The target is an acetyltransferase (GNAT) family protein from Flavobacterium.

Target sequence: MSIFKYFKMKTIHMYVYHRDTPYVVDLPEPEYAYHIEHNKKGQTTYRIEKEGCTIHESTVYKRLHFLGIINKQGPTIGNCFTHNDYRGHGIYPAMLNLITNKLLVEEQVPEVFVIVDVHNTPSIKGIEKAGFTLYATVKTKRFLFFYLNQEVHYGA

Starting minibinder sequence: NAEEAIEEIYKAAPEMNDYQREISQKIIDDIREKKEEKGDDLTDEDILEIIKKFDEKAGDGLFFEDQ

Backbone model:
Amino acid sequence: MSIFKYFKMKTIHMYVYHRDTPYVVDLPEPEYAYHIEHNKKGQTTYRIEKEGCTIHESTVYKRLHFLGIINKQGPTIGNCFTHNDYRGHGIYPAMLNLITNKLLVEEQVPEVFVIVDVHNTPSIKGIEKAGFTLYATVKTKRFLFFYLNQEVHYGA
Amino acid sequence: NAEEAIEEIYKAAPEMNDYQREISQKIIDDIREKKEEKGDDLTDEDILEIIKKFDEKAGDGLFFEDQ
Repeated sequence: MSIFKYFKMKTIHMYVYHRDTPYVVDLPEPEYAYHIEHNKKGQTTYRIEKEGCTIHESTVYKRLHFLGIINKQGPTIGNCFTHNDYRGHGIYPAMLNLITNKLLVEEQVPEVFVIVDVHNTPSIKGIEKAGFTLYATVKTKRFLFFYLNQEVHYGA
Repeated sequence: NAEEAIEEIYKAAPEMNDYQREISQKIIDDIREKKEEKGDDLTDEDILEIIKKFDEKAGDGLFFEDQ
């Protein structure tokens, strides 16, 4: 594995969305069954598969150091993938809603976050459809595990 | 290699706060110590292990690299 990825300075410009209330939107569950997988890092992946093909994935990260920039902590849903042939079917917002309701109700977390690049318009639309609201915008430079030159704007 | 890794950390230092610089110096010290121990046998994986030791409670890892 090359270490050069860790030493590249990367500009990060993200919207931080959050939701603290279960059942704020009425979205149907995805029509396909999902499976839940826990890994050694304490991350939980929700995966939809059909005939051996991964249709959708979303991963719950129990904590991110990044949220410390805005004085928050809590689970973040990220690393989300929807297969091209299944995009536009409402899978992403439905899965965000399902996972967020489970976290808020079953695990009783106080709020759930989604972090998205400010230019990722398709994902932003899905996140908002899932009842998330914009909490902050963060611009920073990532080097190794550090967040340098942090710029934060709260609110819409 | 060790010298390249240390050089990249120094190049980023002007943008760091005092805490980040302190941690960065500890990373540099550990890399130098491992280089003294292993000489030419030092690998990129050894350097990566040192960096990951300071990435405590990591959920971030390559989170933003895979977006």

All structures and binding effects here are computed rather than measured, and they may be mistaken.

Predicted binding after Ile51→Leu is on par with that of the starting design, which remains the running best. In the binder's third helix, either side chain rests against target Phe7 and Leu144, and leucine also reaches target Tyr6. The two are equal in size and similarly hydrophobic, which probably makes them interchangeable here.

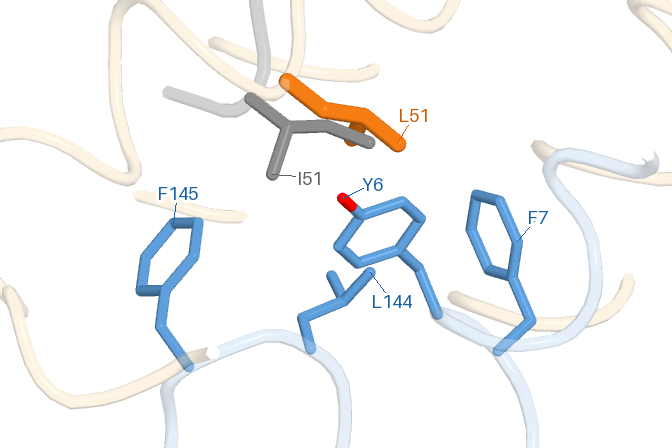
Ile51→Leu is shown with the old side chain in gray, the new one in orange, and target Tyr6, Phe7, Leu144 and Phe145 in blue. These views use one predicted model apiece and draw its polar contacts as dashes; some don't hold up in repeat predictions, and the text doesn't count them.

For the Glu4→Lys candidate, the computed verdict is beneficial, and it becomes the running best. Glutamate at this spot in the binder's first helix only grazes target Phe4, whereas lysine lies against it, and binder Asn1 and Ala5 join in. Lysine carries its charge at the end of a long hydrocarbon stem, which may suit an aromatic ring better than a carboxylate does.

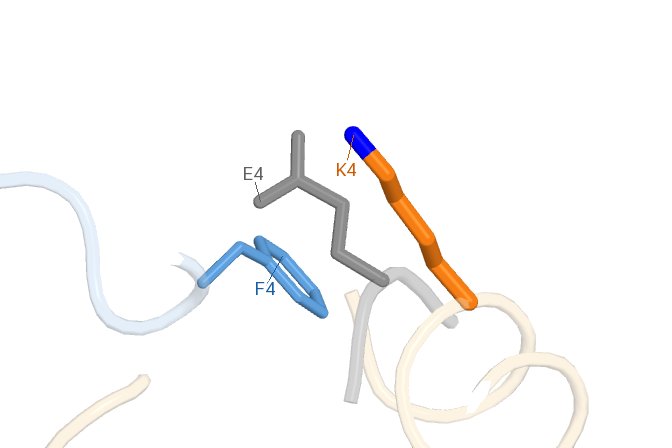
Glu4→Lys is shown beside target Phe4.

When you put Leu48→Tyr into the binder, predicted affinity falls, so leucine stays. Both side chains reach from the third helix to target Ile3 and Tyr6, but with tyrosine present, nearby binder Ile51 loses touch with target Phe145. The larger, stiffer ring may disturb the packing around it without finding a new partner.

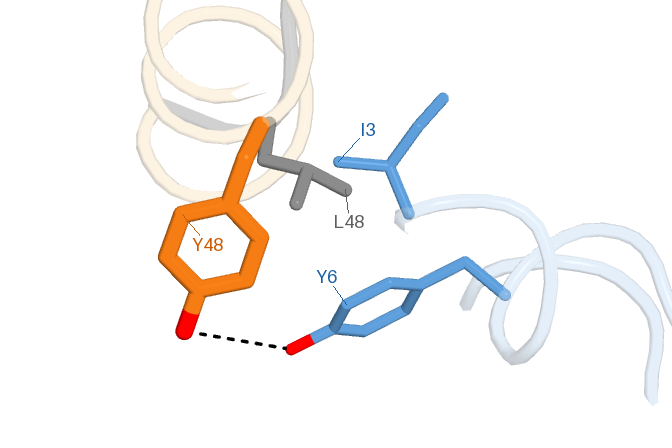
Leu48→Tyr is shown with target Ile3 and Tyr6.

Upon Leu62→Tyr, the complex is predicted to form about as readily, and the mutation is not kept. Leu62, in the loop that forms the binder's tail, has no lasting partner. Tyrosine hydrogen-bonds to target Gln43 and leans on target Tyr61 and Leu64, while binder Asp60 stops packing against target Tyr147. New contacts need not add up to a net gain.

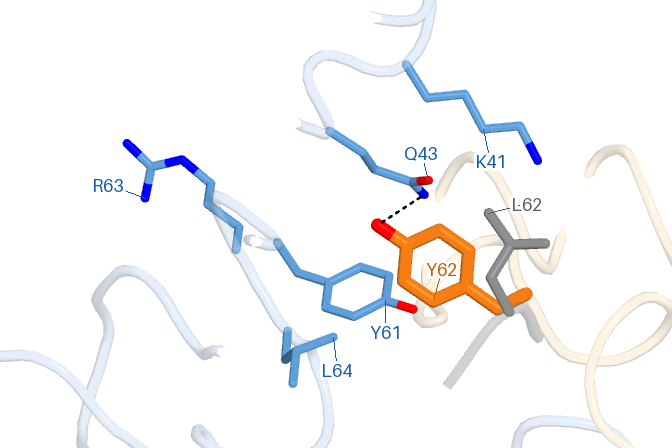
Leu62→Tyr is shown among target Lys41, Gln43, Tyr61, Arg63 and Leu64.

With Glu15→Gln, Glu22→Lys and Ala58→Tyr, predicted binding improves, and all three enter the running best. At the end of the binder's first helix, Gln15 gives up a salt bridge to target Lys141, keeps a hydrogen bond to target Asn149 and picks up target Met9. Binder position 22, in the second helix, stays out of contact. In the third helix, binder Tyr58 only brushes target His65 and Phe145, where alanine made a backbone hydrogen bond to that histidine. Binder Ser24 and Ile27 also settle onto target Phe146, so the benefit may be indirect, and no one mutation can be credited.

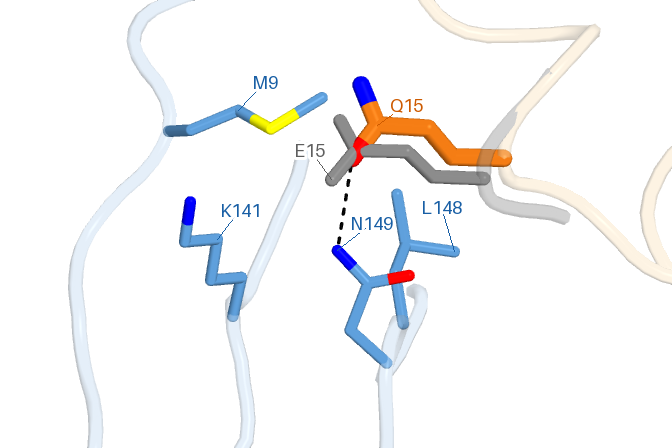
Glu15→Gln is shown with target Met9, Lys141, Leu148 and Asn149.

Modelled binding after Gln15→Glu is level with that of the running best, so glutamine is retained. This reversal restores the salt bridge to target Lys141 and keeps the bond to target Asn149, at the cost of packing against target Met9 and Leu148. Because the trade is about even, the previous gain more likely comes from binder Lys22, Tyr58 or both.

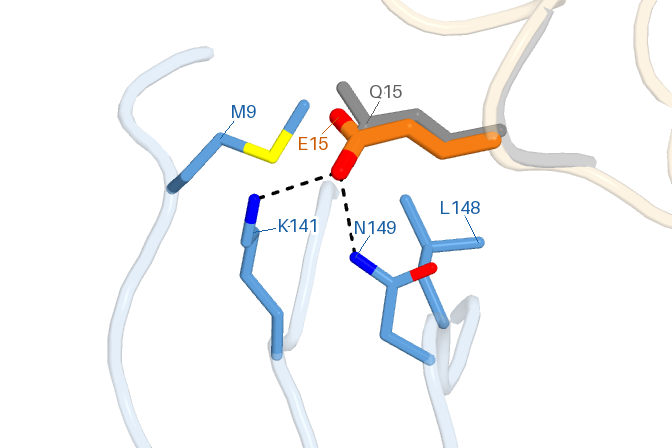
Gln15→Glu is shown with target Met9, Lys141, Leu148 and Asn149.

The Leu62→Val candidate is predicted to be inconsequential and is set aside. The shorter side chain no longer reaches target Tyr61, and other tail contacts drop away, while binder Asp60 regains a hydrogen bond to target Tyr147. With leucine, tyrosine and valine faring alike, binder position 62 appears to carry little of the load.

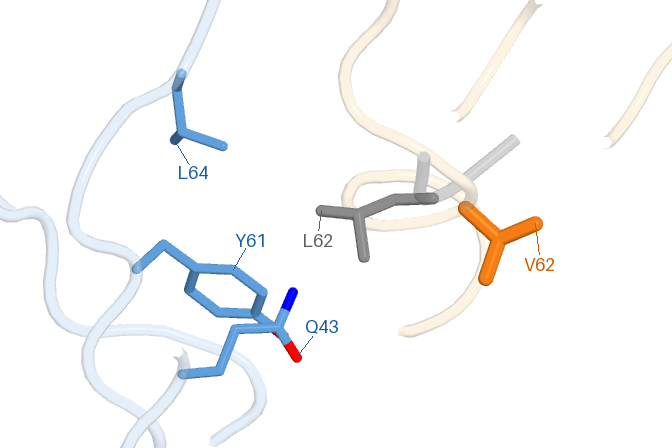
Leu62→Val is shown near target Gln43, Tyr61 and Leu64.

When you put Asp44→Lys, Asp60→Val and Glu65→Trp into the binder, expected affinity falls sharply, and none is kept. Binder position 44, in the third helix, touches target Ile3 either way. In the tail, binder Trp65 trades a salt bridge with target Lys41 for contact with target Met14. Binder Asp60 had hydrogen-bonded to the backbone of target His65 and Phe66, which valine's hydrocarbon side chain cannot do, and valine merely skims that region. This loss is a plausible cause, though the three effects are not separated.

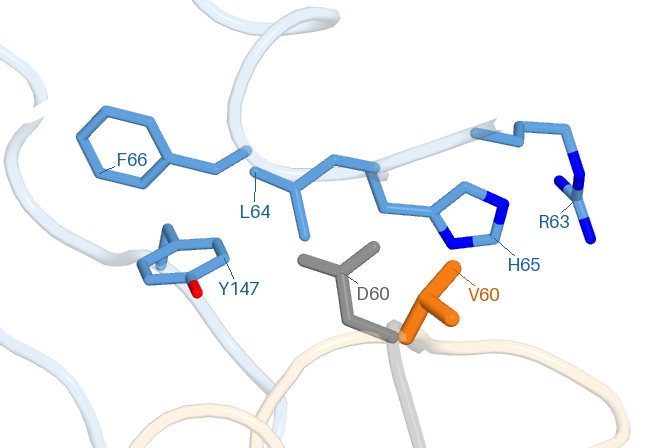
Asp60→Val is shown with target Arg63, Leu64, His65, Phe66 and Tyr147.

Upon Met16→Ser and Asp44→Val, the modelled complex forms far less readily, and the running best stands. Binder Met16, in the loop between the first two helices, lies against target Phe143 and Phe146; small, polar serine reaches neither and hardly meets target Leu148. The binder shifts, and its Ile9 comes off target Phe7 and Phe143. Since binder Val44 preserves the contact with target Ile3, the missing methionine is the likelier explanation, although it is not tested alone.

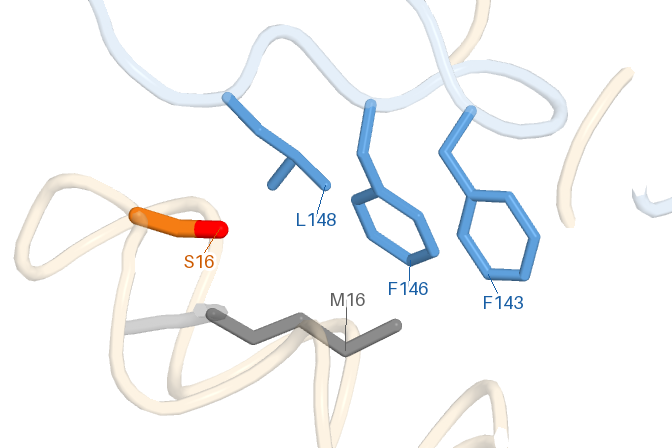
Met16→Ser is shown with target Phe143, Phe146 and Leu148.

With Gln20→Val, Ile47→Arg and Phe64→Trp, predicted binding weakens greatly, and the candidate is dropped. In the binder's second helix, Val20 still meets target Phe146 but loses glutamine's hydrogen bond to the backbone of target Tyr147. In the third, binder Arg47 keeps contact with target Ile3 while bringing a charge to that hydrophobic spot. Binder position 64 leaves target Tyr6, and the tryptophan lies among target Ile12, Met14, Phe66, Arg142 and Tyr147, hydrogen-bonding to the last. These attractive contacts come with a shifted binder whose first helix loses some of its packing.

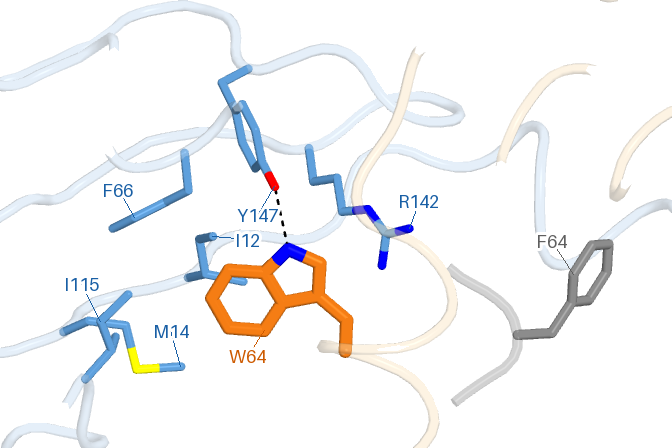
Phe64→Trp is shown with target Ile12, Met14, Phe66, Ile115, Arg142 and Tyr147, with the old binder laid onto the new pose.

Computed binding after Lys4→Trp and Asp60→His is far worse than that of the running best, so neither is carried forward. Binder Trp4 extends from target Phe4 to target Ile3 and Phe7, although binder Asn1 loses its contact. Binder His60 stays against target Leu64 and His65 and still bonds to the latter's backbone, but the bond to target Phe66 is gone. Suspicion again falls on position 60, where a ring may be unable to mimic a carboxylate's paired oxygens.

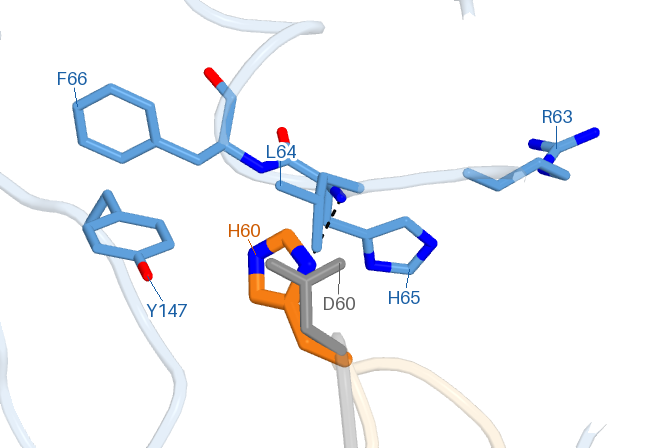
Asp60→His is shown with target Arg63, Leu64, His65, Phe66 and Tyr147.

For the candidate carrying Ala5→Met, Glu8→Val and Tyr58→Thr, the predicted verdict is detrimental, and it is not kept. In the binder's first helix, Met5 and Val8 both stay on target Phe7 and add target Ile3 and Phe143, respectively, while binder Thr58 firms up a faint contact with target Phe145. However, the binder moves, taking its Asn1 and Lys4 off target Phe4 and its Ser24 off target Phe146. The local gains may come at the expense of the overall fit.

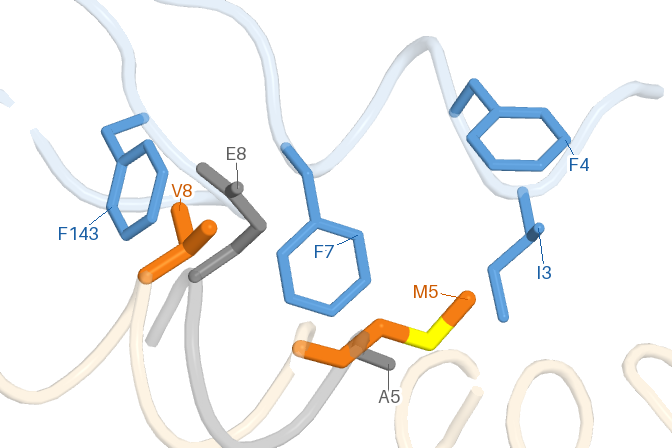
Glu8→Val and Ala5→Met are shown with target Ile3, Phe4, Phe7 and Phe143.

When you put Ile9→Tyr into the binder, modelled affinity falls, and isoleucine stays. From the first helix, binder Ile9 spans target Phe7 and Phe143, whereas tyrosine holds only the latter. The binder repositions, its Met16 leaves target Phe146, and its Gln20 loses the bond to the backbone of target Tyr147. A long ring with a polar tip probably fits poorly where a compact, branched side chain sat.

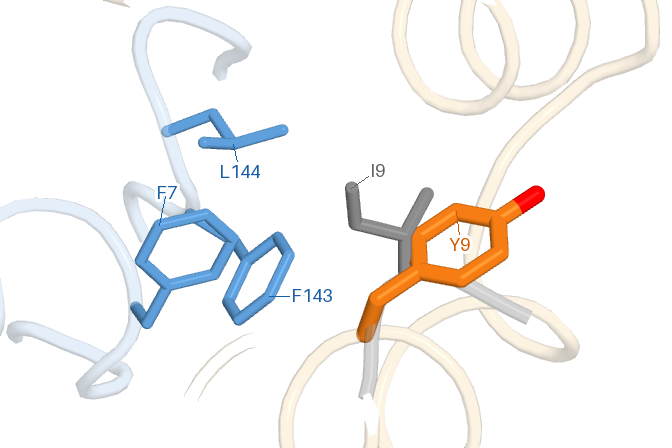
Ile9→Tyr is shown with target Phe7, Phe143 and Leu144.

Upon Ala12→Val and Glu65→Leu, the complex is predicted to form more readily, and this candidate becomes the running best. In the first helix, binder Val12 keeps target Phe143 and adds target Met9. In the tail, binder Leu65 exchanges the salt bridge to target Lys41 for a hydrophobic patch of target Ile12, Met14 and Phe66. Binder Asp60 also recovers its hydrogen bond to target Tyr147. Either mutation could help by covering nonpolar surface, and this candidate cannot tell them apart.

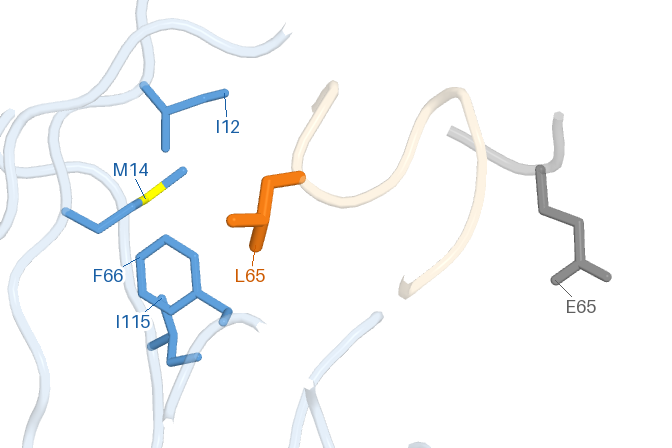
Glu65→Leu is shown with target Ile12, Met14, Phe66 and Ile115, with the old binder superimposed on the new pose.

With Ala5→Val, Asp55→Ala and Leu65→Tyr, predicted binding holds steady, and the running best is unchanged. Binder Val5 retains target Phe4 and Phe7, and binder Ala55, in the third helix, touches target Phe145 as aspartate did. Binder Tyr65 leaves the hydrophobic patch for target Tyr61. Unless the other mutations compensate, position 65 does not need to occupy that patch.

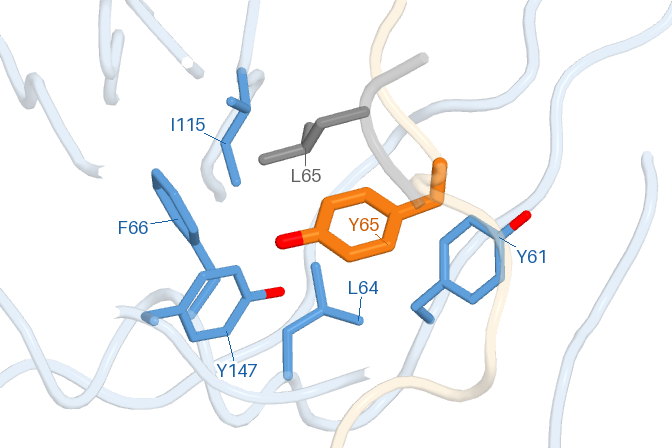
Leu65→Tyr is shown with target Tyr61, Leu64, Phe66, Ile115 and Tyr147, with the old binder overlaid on the new pose.

Expected binding after Ile9→Leu, Leu48→Phe and Asp60→His is far worse than that of the running best, and all three are discarded. Binder Leu9 only grazes target Phe7 and Phe143, which suggests that shape matters here as well as size. Binder Phe48 keeps target Tyr6 and adds target Ile3. Binder His60 rests on target His65 with none of aspartate's hydrogen bonds. Separate parts of the interface loosen together, so the blame cannot be divided.

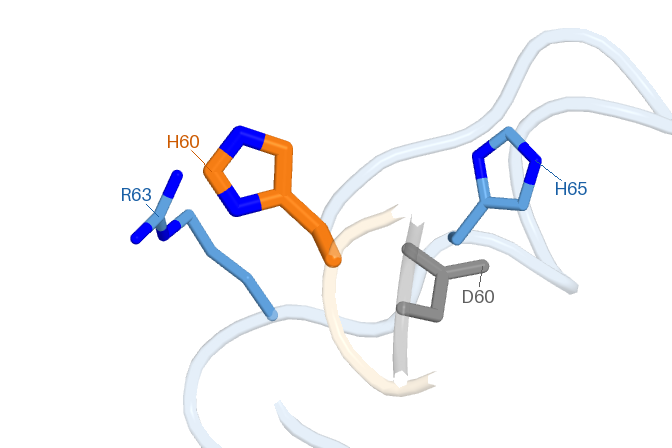
Asp60→His is shown with target Arg63 and His65, with the old binder laid onto the new pose.

The Asp60→Trp candidate is computed to be strongly detrimental, so aspartate stays. Tryptophan lies against target Arg63, His65 and Gln73, but forfeits the hydrogen bonds to target Tyr147 and to the backbone of target His65 and Phe66. Here binder position 60 is changed alone. A small carboxylate is well suited to accepting hydrogen bonds from backbone NH groups, which could also explain why the valine and histidine candidates fare so poorly.

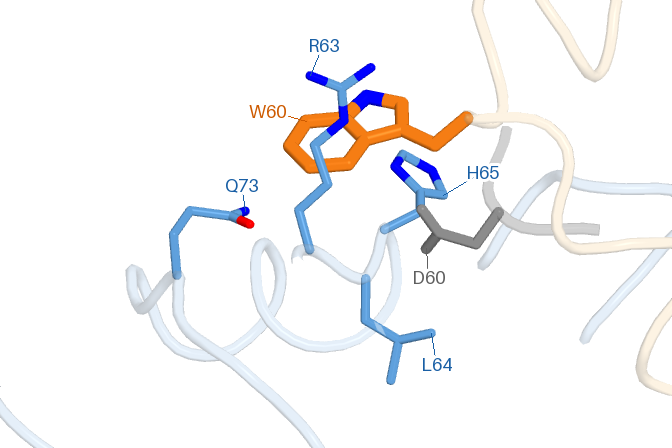
Asp60→Trp is shown with target Arg63, Leu64, His65 and Gln73, with the old binder superimposed on the new pose.

When you put Ser24→Ala, Leu62→Glu and Leu65→Glu into the binder, predicted affinity holds, and the running best stands. In the second helix, binder Ala24 loosens the contact with target Phe146. Binder Glu62 lets go of target Tyr6, Leu144 and Phe145, and binder Glu65 swaps the hydrophobic patch for a salt bridge to target Lys10. Losing both tail leucines so cheaply hints, without proving it, that binder Val12 supplies much of the gain it shared with Leu65.

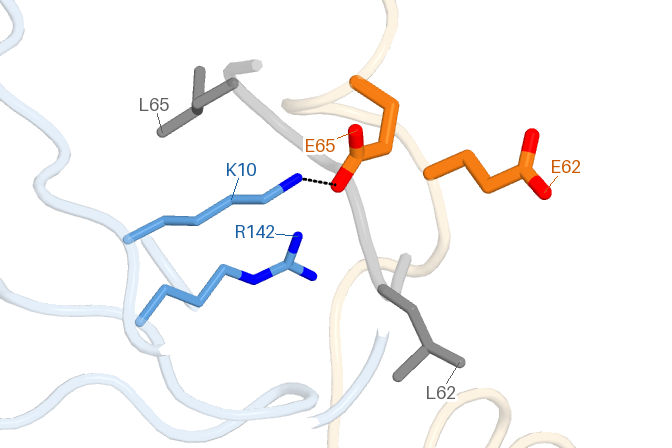
Leu65→Glu and Leu62→Glu are shown with target Lys10 and Arg142, with the old binder overlaid on the new pose.

Upon Ala5→Tyr, Glu8→Tyr and Phe63→Leu, the modelled complex forms about as readily, and the mutations are not adopted. Both new tyrosines stay on target Phe7, with binder Tyr5 trading target Phe4 for Ile3 and binder Tyr8 picking up target Phe4. In the tail, binder Leu63 keeps target Tyr6 but loses target Lys5. Binder positions 5 and 8 seem to have room for rings, with no evident reward.

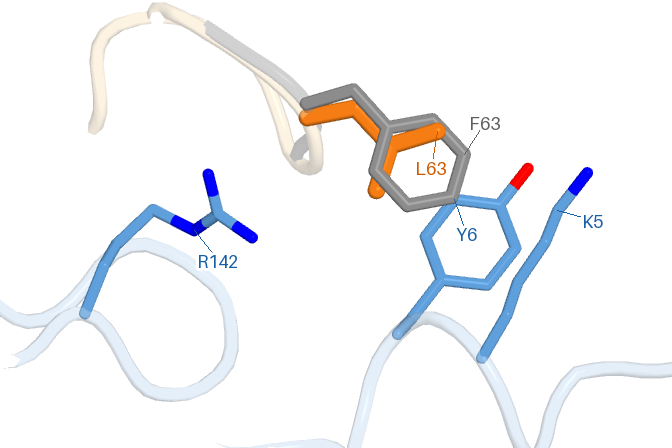
Phe63→Leu is shown with target Lys5, Tyr6 and Arg142.

The best design overall carries Glu4→Lys, Ala12→Val, Glu15→Gln, Glu22→Lys, Ala58→Tyr and Glu65→Leu. It is predicted to bind far better than the starting design, and its interface is modelled with confidence.

Final sequence: NAEKAIEEIYKVAPQMNDYQRKISQKIIDDIREKKEEKGDDLTDEDILEIIKKFDEKYGDGLFFLDQ

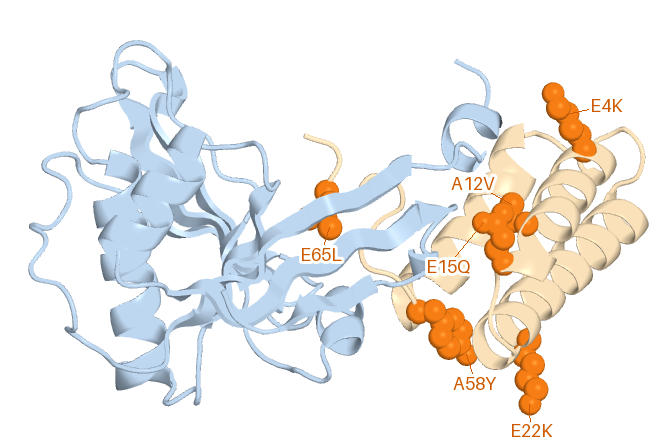
The whole final complex is shown with the target in pale blue, the binder in pale orange, and the side chains that differ from the start as orange spheres.

The predictions favor a binder that fits closely over the target's hydrophobic surface, formed by Ile3, Phe4, Tyr6, Phe7 and Met9 together with the stretch from Phe143 to Phe146. Single mutations support lysine over glutamate at binder position 4, isoleucine over tyrosine at 9, and leucine over tyrosine at 48, while 51 accepts isoleucine or leucine. Grouped mutations suggest, less firmly, valine at binder position 12, methionine at 16, and a glutamine at 20 that can hydrogen-bond to the target backbone. Binder Lys22 and Tyr58 accompany a predicted gain that their own contacts do not explain.

The clearest polar preference is for aspartate at binder position 60, bonded to the backbone of target His65 and Phe66, since every candidate without it is predicted to bind far worse. Binder positions 15, 62 and 65 are more forgiving and accept either charged or neutral side chains. The changes to avoid, on these predictions, are replacing that aspartate, putting a bulky ring at binder position 9 or 48, and probably shortening binder Met16 or removing the hydrogen bond made by binder Gln20.